Side-chain swaps in a minibinder against a DUF190 protein

The target was a bacterial DUF190 domain-containing protein.

Target sequence: MQGFQLTFYTQQDRKHRHTPLGEWLVHAAIQLGISGATLTVAAEGFGRGRKLHFAHFFDLTDQPVQVTMAVSEQQAERLFELLKVEGVKVFYVKMPIEFGVTGAS

Starting minibinder: MIYVHIAKEGPNSWYAIVMRDDSDIPSFLDVTEVTELSDDILRAEAKNGKTMTVRKDGDDHVVIEADPGVFDN

The two are predicted to dock like this:
Amino acid sequence: MQGFQLTFYTQQDRKHRHTPLGEWLVHAAIQLGISGATLTVAAEGFGRGRKLHFAHFFDLTDQPVQVTMAVSEQQAERLFELLKVEGVKVFYVKMPIEFGVTGAS
Amino acid sequence: MIYVHIAKEGPNSWYAIVMRDDSDIPSFLDVTEVTELSDDILRAEAKNGKTMTVRKDGDDHVVIEADPGVFDN
Repeated sequence: MQGFQLTFYTQQDRKHRHTPLGEWLVHAAIQLGISGATLTVAAEGFGRGRKLHFAHFFDLTDQPVQVTMAVSEQQAERLFELLKVEGVKVFYVKMPIEFGVTGAS
Repeated sequence: MIYVHIAKEGPNSWYAIVMRDDSDIPSFLDVTEVTELSDDILRAEAKNGKTMTVRKDGDDHVVIEADPGVFDN
């Protein structure tokens, strides 16, 4: 299947409609029928930096968050239209990919 | 905030983004027919055969009357 990998870069404390933006993006993906999205937080670096490896100058309350998903062209277009209608401005990377489920083709 | 955003994807193909008061997350609807009933009233038929009517009621208000299950797949 041809489509895109979308990666959205936001922050843990950033909200949209009273919901952390990363979670909101995952919920939007579900509504679009997107098979899966992964929310990634720098939790390992954060936890290790606080106790074992000392994170210099790190703000513990506002960590980077990434949301990554594989989408069809139609799903991408619908998602970006939603972001426009909702007024969400978020940094993203969009890469052409081939994706699928093993044993389906 | 309630809104309905209808976008065309091809000949006889649309989708709707619907935000209702009781949700912070939109619904998406595959639309197979769009009919303008008047300047203020639009009807959308979903792929599942059910319909939704959207009426402008004032400058800032939209009323949605939808068949039960219009958002179900």

All structures and binding effects described here were computed, and none was measured.

The first candidate, P26F, was predicted to diminish binding sharply relative to the starting design. Pro26, in a binder loop, had rested against target Leu82, and with phenylalanine there the binder had no reliable placement. The loop may have needed proline's rigidity or its small size.

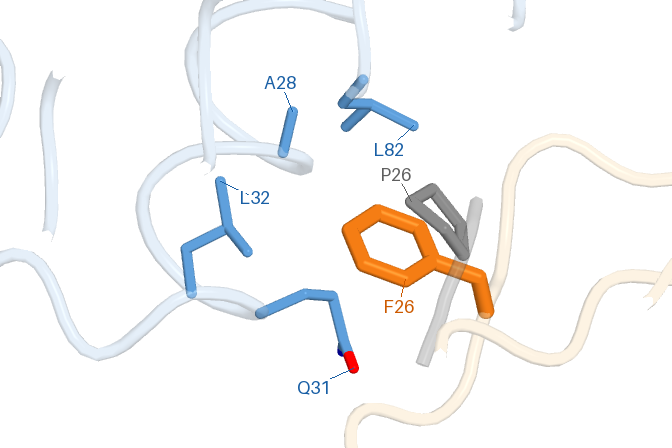
P26F with target Ala28, Gln31, Leu32 and Leu82; close-ups show the old side chain in gray, the new one in orange and target residues in blue. These views use one predicted model apiece and draw its polar contacts as dashes; the text follows the consensus of the predictions, so the two can differ.

Y3M, in the binder's first strand, brought a large drop in predicted binding. Tyr3 had lain against target Val85 and Glu86 and hydrogen-bonded to the latter. Methionine has neither a ring nor a hydroxyl, and no convincing complex emerged.

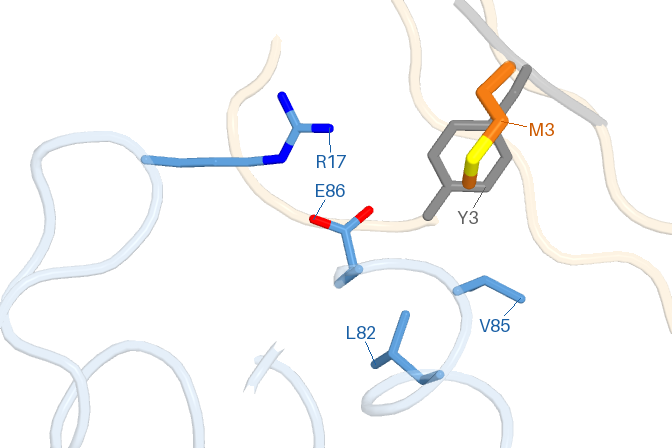
Y3M with target Arg17, Leu82, Val85 and Glu86.

With D30W, binding was predicted to diminish greatly. Asp30, on the binder's third strand, had formed a salt bridge with target Arg78. The tryptophan candidate could not be placed with confidence, perhaps because a bulky neutral ring had replaced the charge that paired with the arginine.

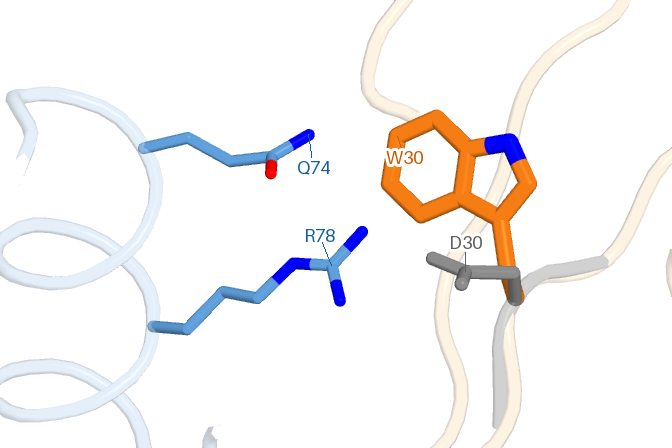
D30W laid onto the earlier design's pose, with target Gln74 and Arg78.

The swap Y3F was predicted to diminish binding severely. It kept the ring of binder Tyr3 and removed only the hydroxyl that bonded to target Glu86, yet the binding mode became uncertain. This suggested that the hydroxyl mattered in the starting design, though not necessarily through that bond.

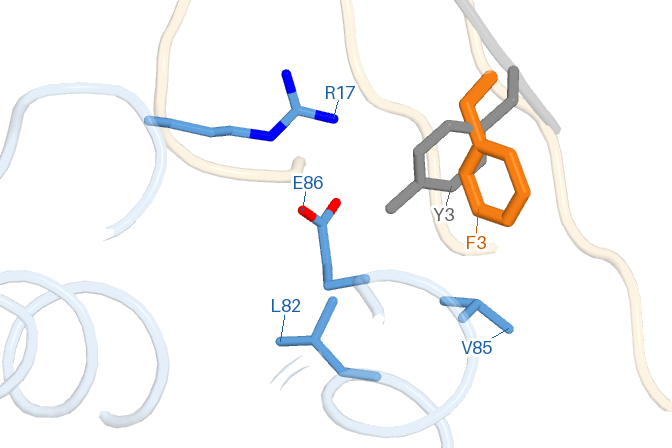
Y3F with target Arg17, Leu82, Val85 and Glu86.

Modelled binding fell steeply with H5K. His5, on the binder's first strand, had hydrogen-bonded to target Glu81 while lying against both Glu81 and Val85. Lysine could in principle pair with a glutamate, but no dependable pose resulted, so positive charge seemed a poor substitute for the compact polar ring.

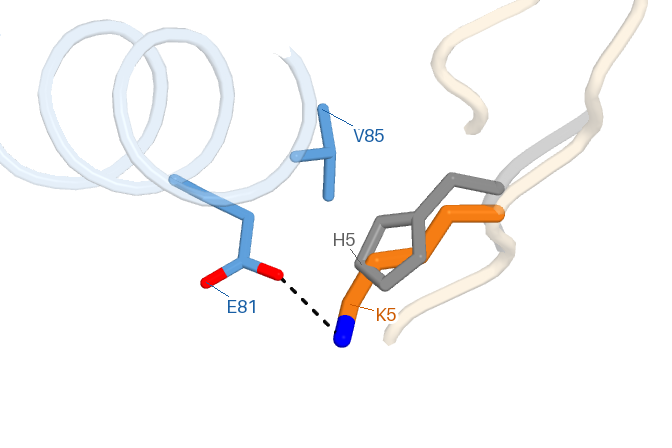
H5K with target Glu81 and Val85.

F28V, on the binder's third strand, greatly diminished predicted binding. Phe28 had nestled among target Gln31, Leu32, Arg78 and Leu82. Valine is also hydrophobic but was probably too short to span that patch, and the candidate found no well-defined position.

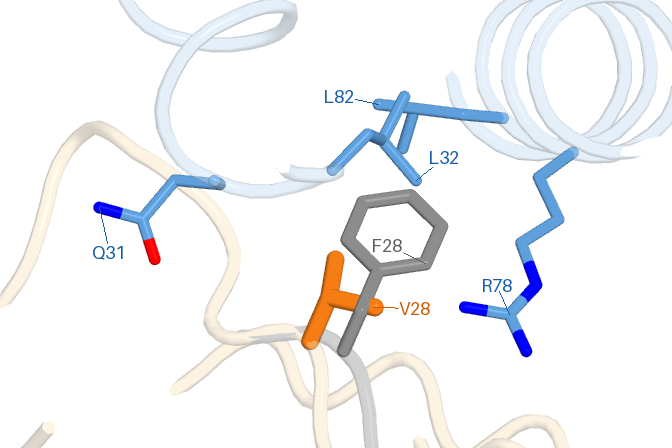
F28V with target Gln31, Leu32, Arg78 and Leu82.

Next came P26R, which was predicted to diminish binding heavily. A long, charged side chain replaced the binder proline beside target Leu82, and the complex was left unresolved. As with phenylalanine, added bulk or a looser loop could have been responsible.

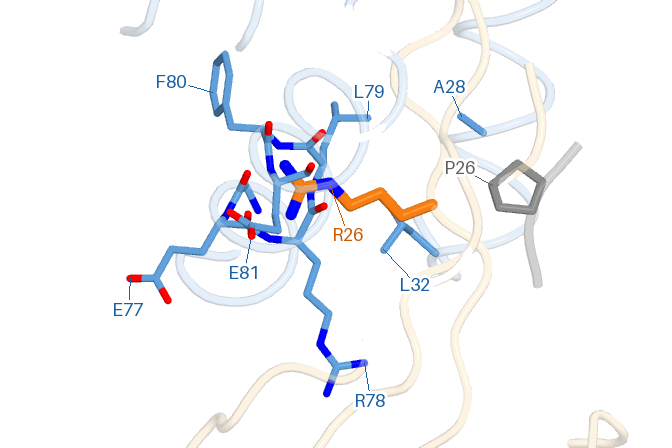
P26R laid onto the earlier design's pose, with target Ala28, Leu32 and Ala76 through Glu81.

For E9I, the computed loss of binding was large. Glu9, on the binder's first strand, had made a hydrogen bond to target Gln74 and a salt bridge to target Arg78. Isoleucine's side chain can make neither, a likely reason that no credible pose remained.

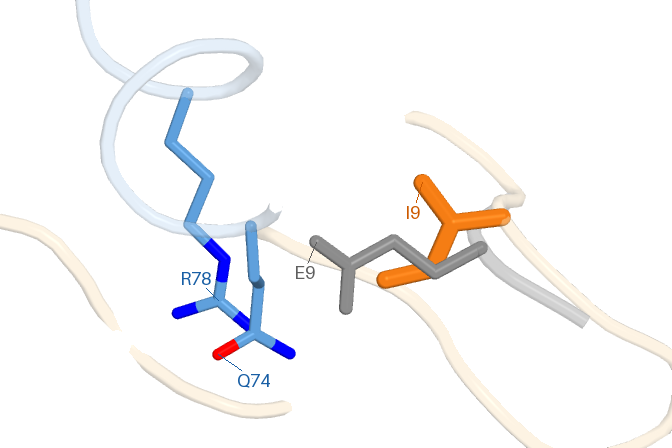
E9I laid onto the earlier design's pose, with target Gln74 and Arg78.

Y15F, on the binder's second strand, was predicted to boost binding greatly, and this candidate became the current lead. Tyr15 had leaned on target Arg78, whereas Phe15 reached target Glu81 as well. Binder Ala7, Met19 and Pro26 gained contact with target Glu81, Val85 and Trp24, respectively, while binder Tyr3 lost its contact with target Val85 and its hydrogen bond to Glu86. The gain may have reflected this wider resettling more than the missing hydroxyl itself.

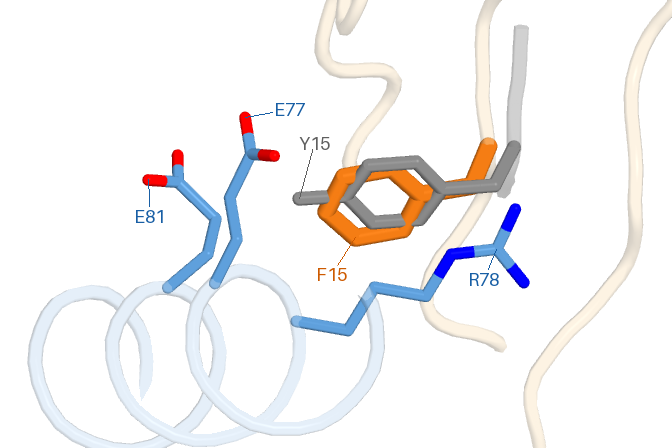
Y15F with target Glu77, Arg78 and Glu81.

Added to the Y15F lead, E9Y sharply diminished predicted binding. Binder Glu9 had sat near the like charge of target Glu77 while still bonding to target Gln74 and Arg78. Tyrosine removed that potential repulsion but gave no trustworthy complex. Together with E9I, this suggested that the carboxylate's bonds outweighed its cost.

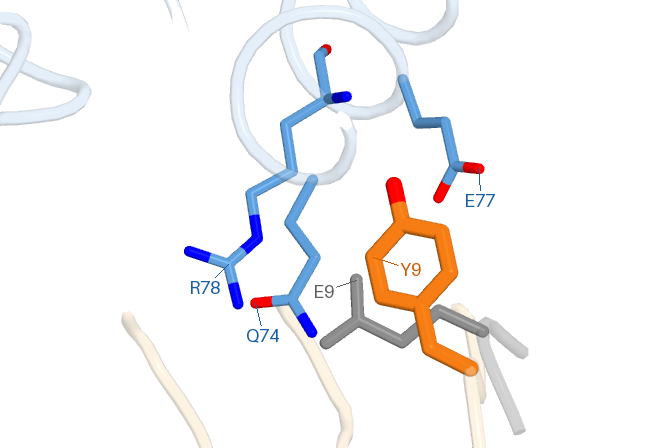
E9Y with target Gln74, Glu77 and Arg78.

The loop swap I25Q left predicted binding essentially unchanged and was not kept. Binder Ile25 had touched target His27 and Gln31. Glutamine stayed against His27 and hydrogen-bonded to it but gave up Gln31, apparently an even trade.

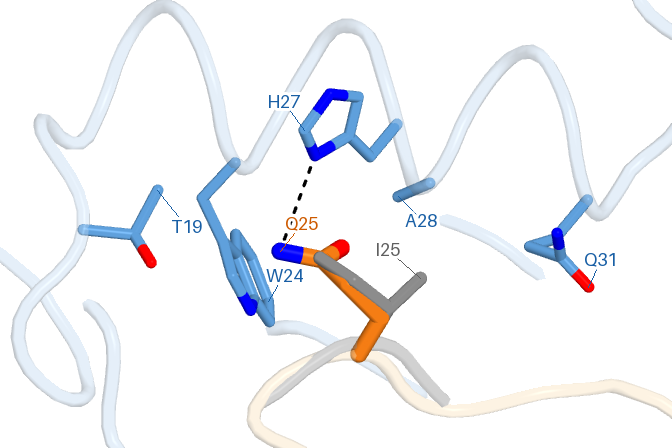
I25Q with target Thr19, Trp24, His27, Ala28 and Gln31.

F28E was expected to diminish binding drastically. The binder ring that had covered target Gln31, Leu32, Arg78 and Leu82 was gone, and the pose became unreliable. Any attraction between glutamate and the arginine probably could not offset the lost packing and a charge beside the leucines.

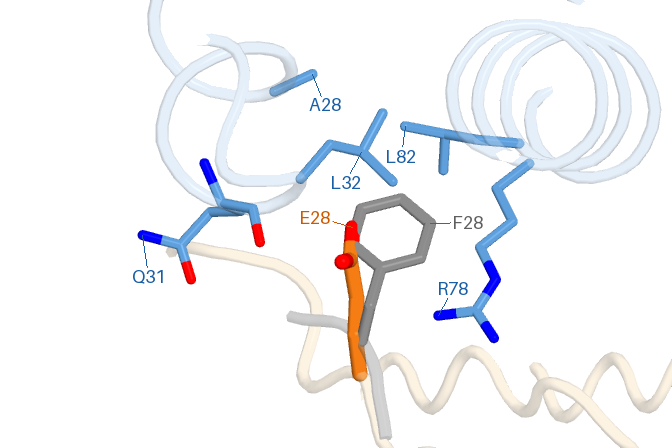
F28E laid onto the earlier design's pose, with target Ala28, Gln31, Leu32, Arg78 and Leu82.

The H5M candidate fell far below the current lead in predicted binding, with no clear placement on the target. Methionine might have suited target Val85, but it could not reproduce the hydrogen bond from binder His5 to target Glu81.

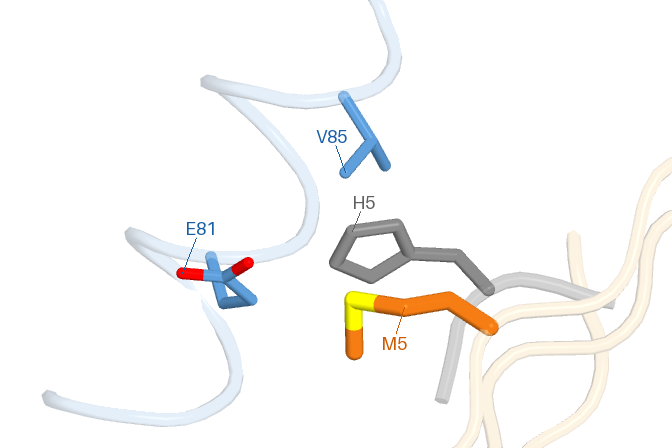
H5M with target Glu81 and Val85.

I17M, on the binder's second strand, was predicted to diminish binding. Ile17 had sat against target Glu81 and Leu82, and methionine extended to Val85 too. Binder Tyr3 recovered its contact with target Val85 and its bond to Glu86, binder Phe15 exchanged target Glu81 for Leu32, and binder Met19 lost Val85. These mixed changes did not clearly explain the decline.

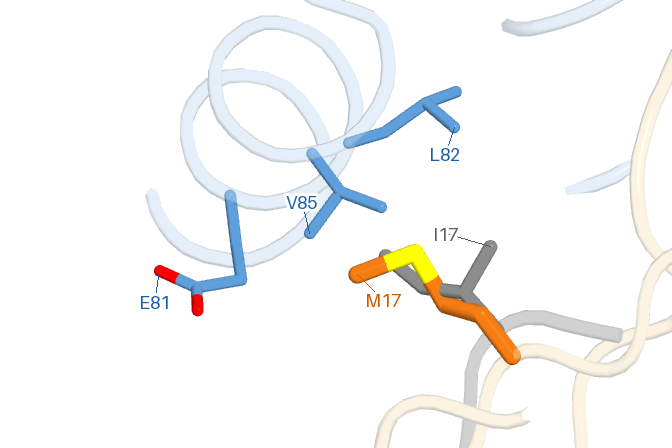
I17M with target Glu81, Leu82 and Val85.

With D60N, on the binder's sixth strand, predicted binding received a boost, and the current lead became Y15F/D60N. Both aspartate and asparagine only grazed target Val85, so the contacts offered no explanation. One possibility was that removing a negative charge eased longer-range repulsion from target Glu81 and Glu86.

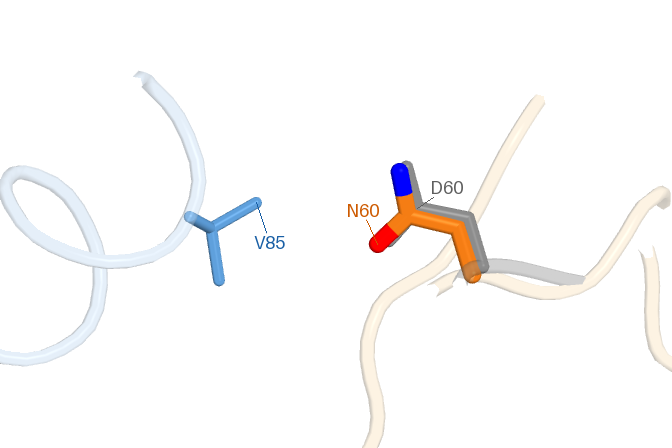
D60N with target Val85.

On that lead, H5I was predicted to diminish binding greatly. Binder Ile5 still met target Val85 but lost both the packing and the hydrogen bond with Glu81. Binder Met19 also left Val85, and binder Asp24 lost a hydrogen bond to target Thr19. Lysine, methionine and isoleucine together suggested that this site needed histidine's combination of shape and hydrogen bonding.

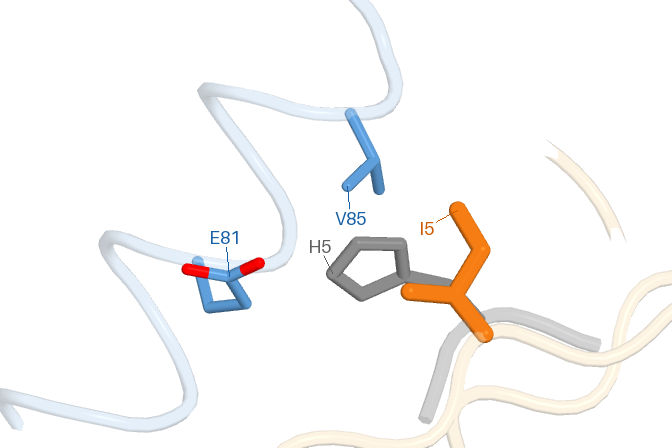
H5I with target Glu81 and Val85.

A large predicted loss of binding followed I17F. Like methionine, phenylalanine added target Val85 to the Glu81 and Leu82 contacts while binder Met19 lost its hold on Val85. Binder Ile25 also parted from target Gln31. Both replacements may have crowded a site that fitted isoleucine, the rigid ring more severely.

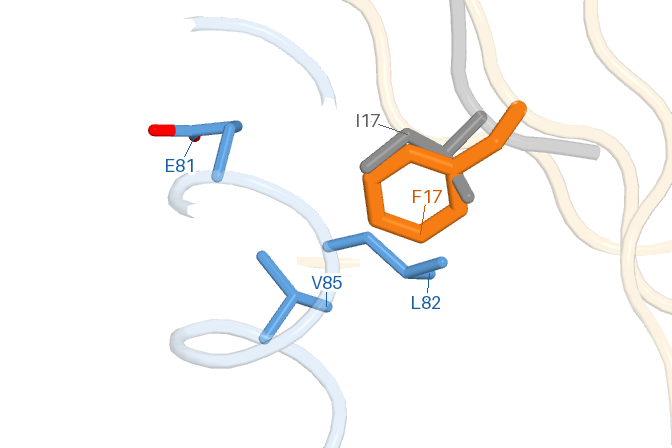
I17F with target Glu81, Leu82 and Val85.

F15Y, which restored the binder's original tyrosine, was predicted to boost binding and was carried forward. Either ring lay against target Arg78 and Glu81. Binder Asp24 gained a hydrogen bond to the backbone of target Thr19, and binder Ala7 lost contact with target Glu81. The local contacts did not explain why tyrosine was now preferred, although the preference may have depended on binder Asn60.

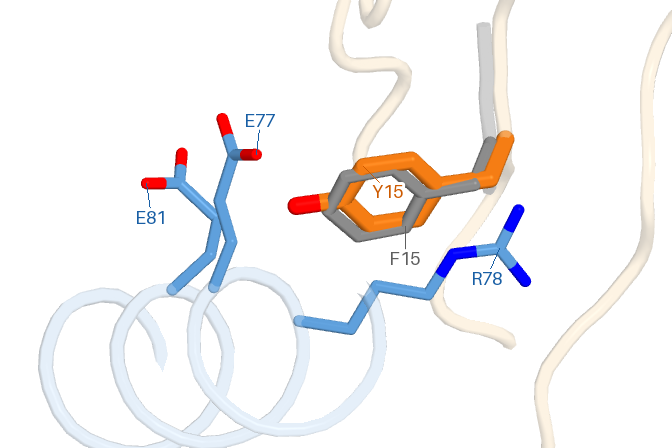
F15Y with target Glu77, Arg78 and Glu81.

That candidate was the best design overall: MIYVHIAKEGPNSWYAIVMRDDSDIPSFLDVTEVTELSDDILRAEAKNGKTMTVRKDGDNHVVIEADPGVFDN

Because the swaps at position 15 cancelled, it differed from the start by D60N alone. It was nevertheless predicted to bind far better, with a confidently modelled interface, a gain that the marginal contact of binder Asn60 did not account for.

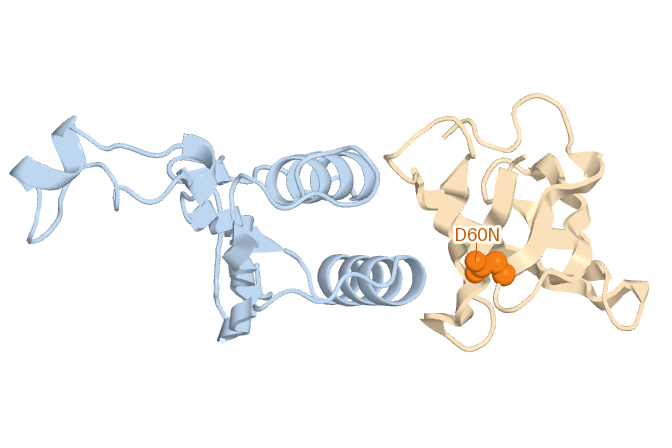
The whole final complex, with the target in pale blue, the binder in pale orange and the side chain changed by D60N as orange spheres.

Overall, the predictions favored a closely fitted hydrophobic center on the target's helices: an aromatic ring at binder position 28 across target Leu32 and Leu82, with isoleucine at 17 and proline at 26 also meeting Leu82. Around it they favored specific polar partners, namely binder His5 for target Glu81 and the acidic binder residues Glu9 and Asp30 for target Arg78. Binder Asp24 bonded to the target loop at His18 and Thr19, though it was never swapped. Binder position 15 accepted tyrosine or phenylalanine depending on context, position 25 tolerated glutamine, and neutral asparagine was preferred to aspartate at 60. On the binder, the predictions argued against longer or bulkier side chains at 17 and 26, a small or charged one at 28, removing the acids at 9 and 30, and replacing His5. They also favored keeping Tyr3, although it was swapped only in the starting design and was not among the final contacts.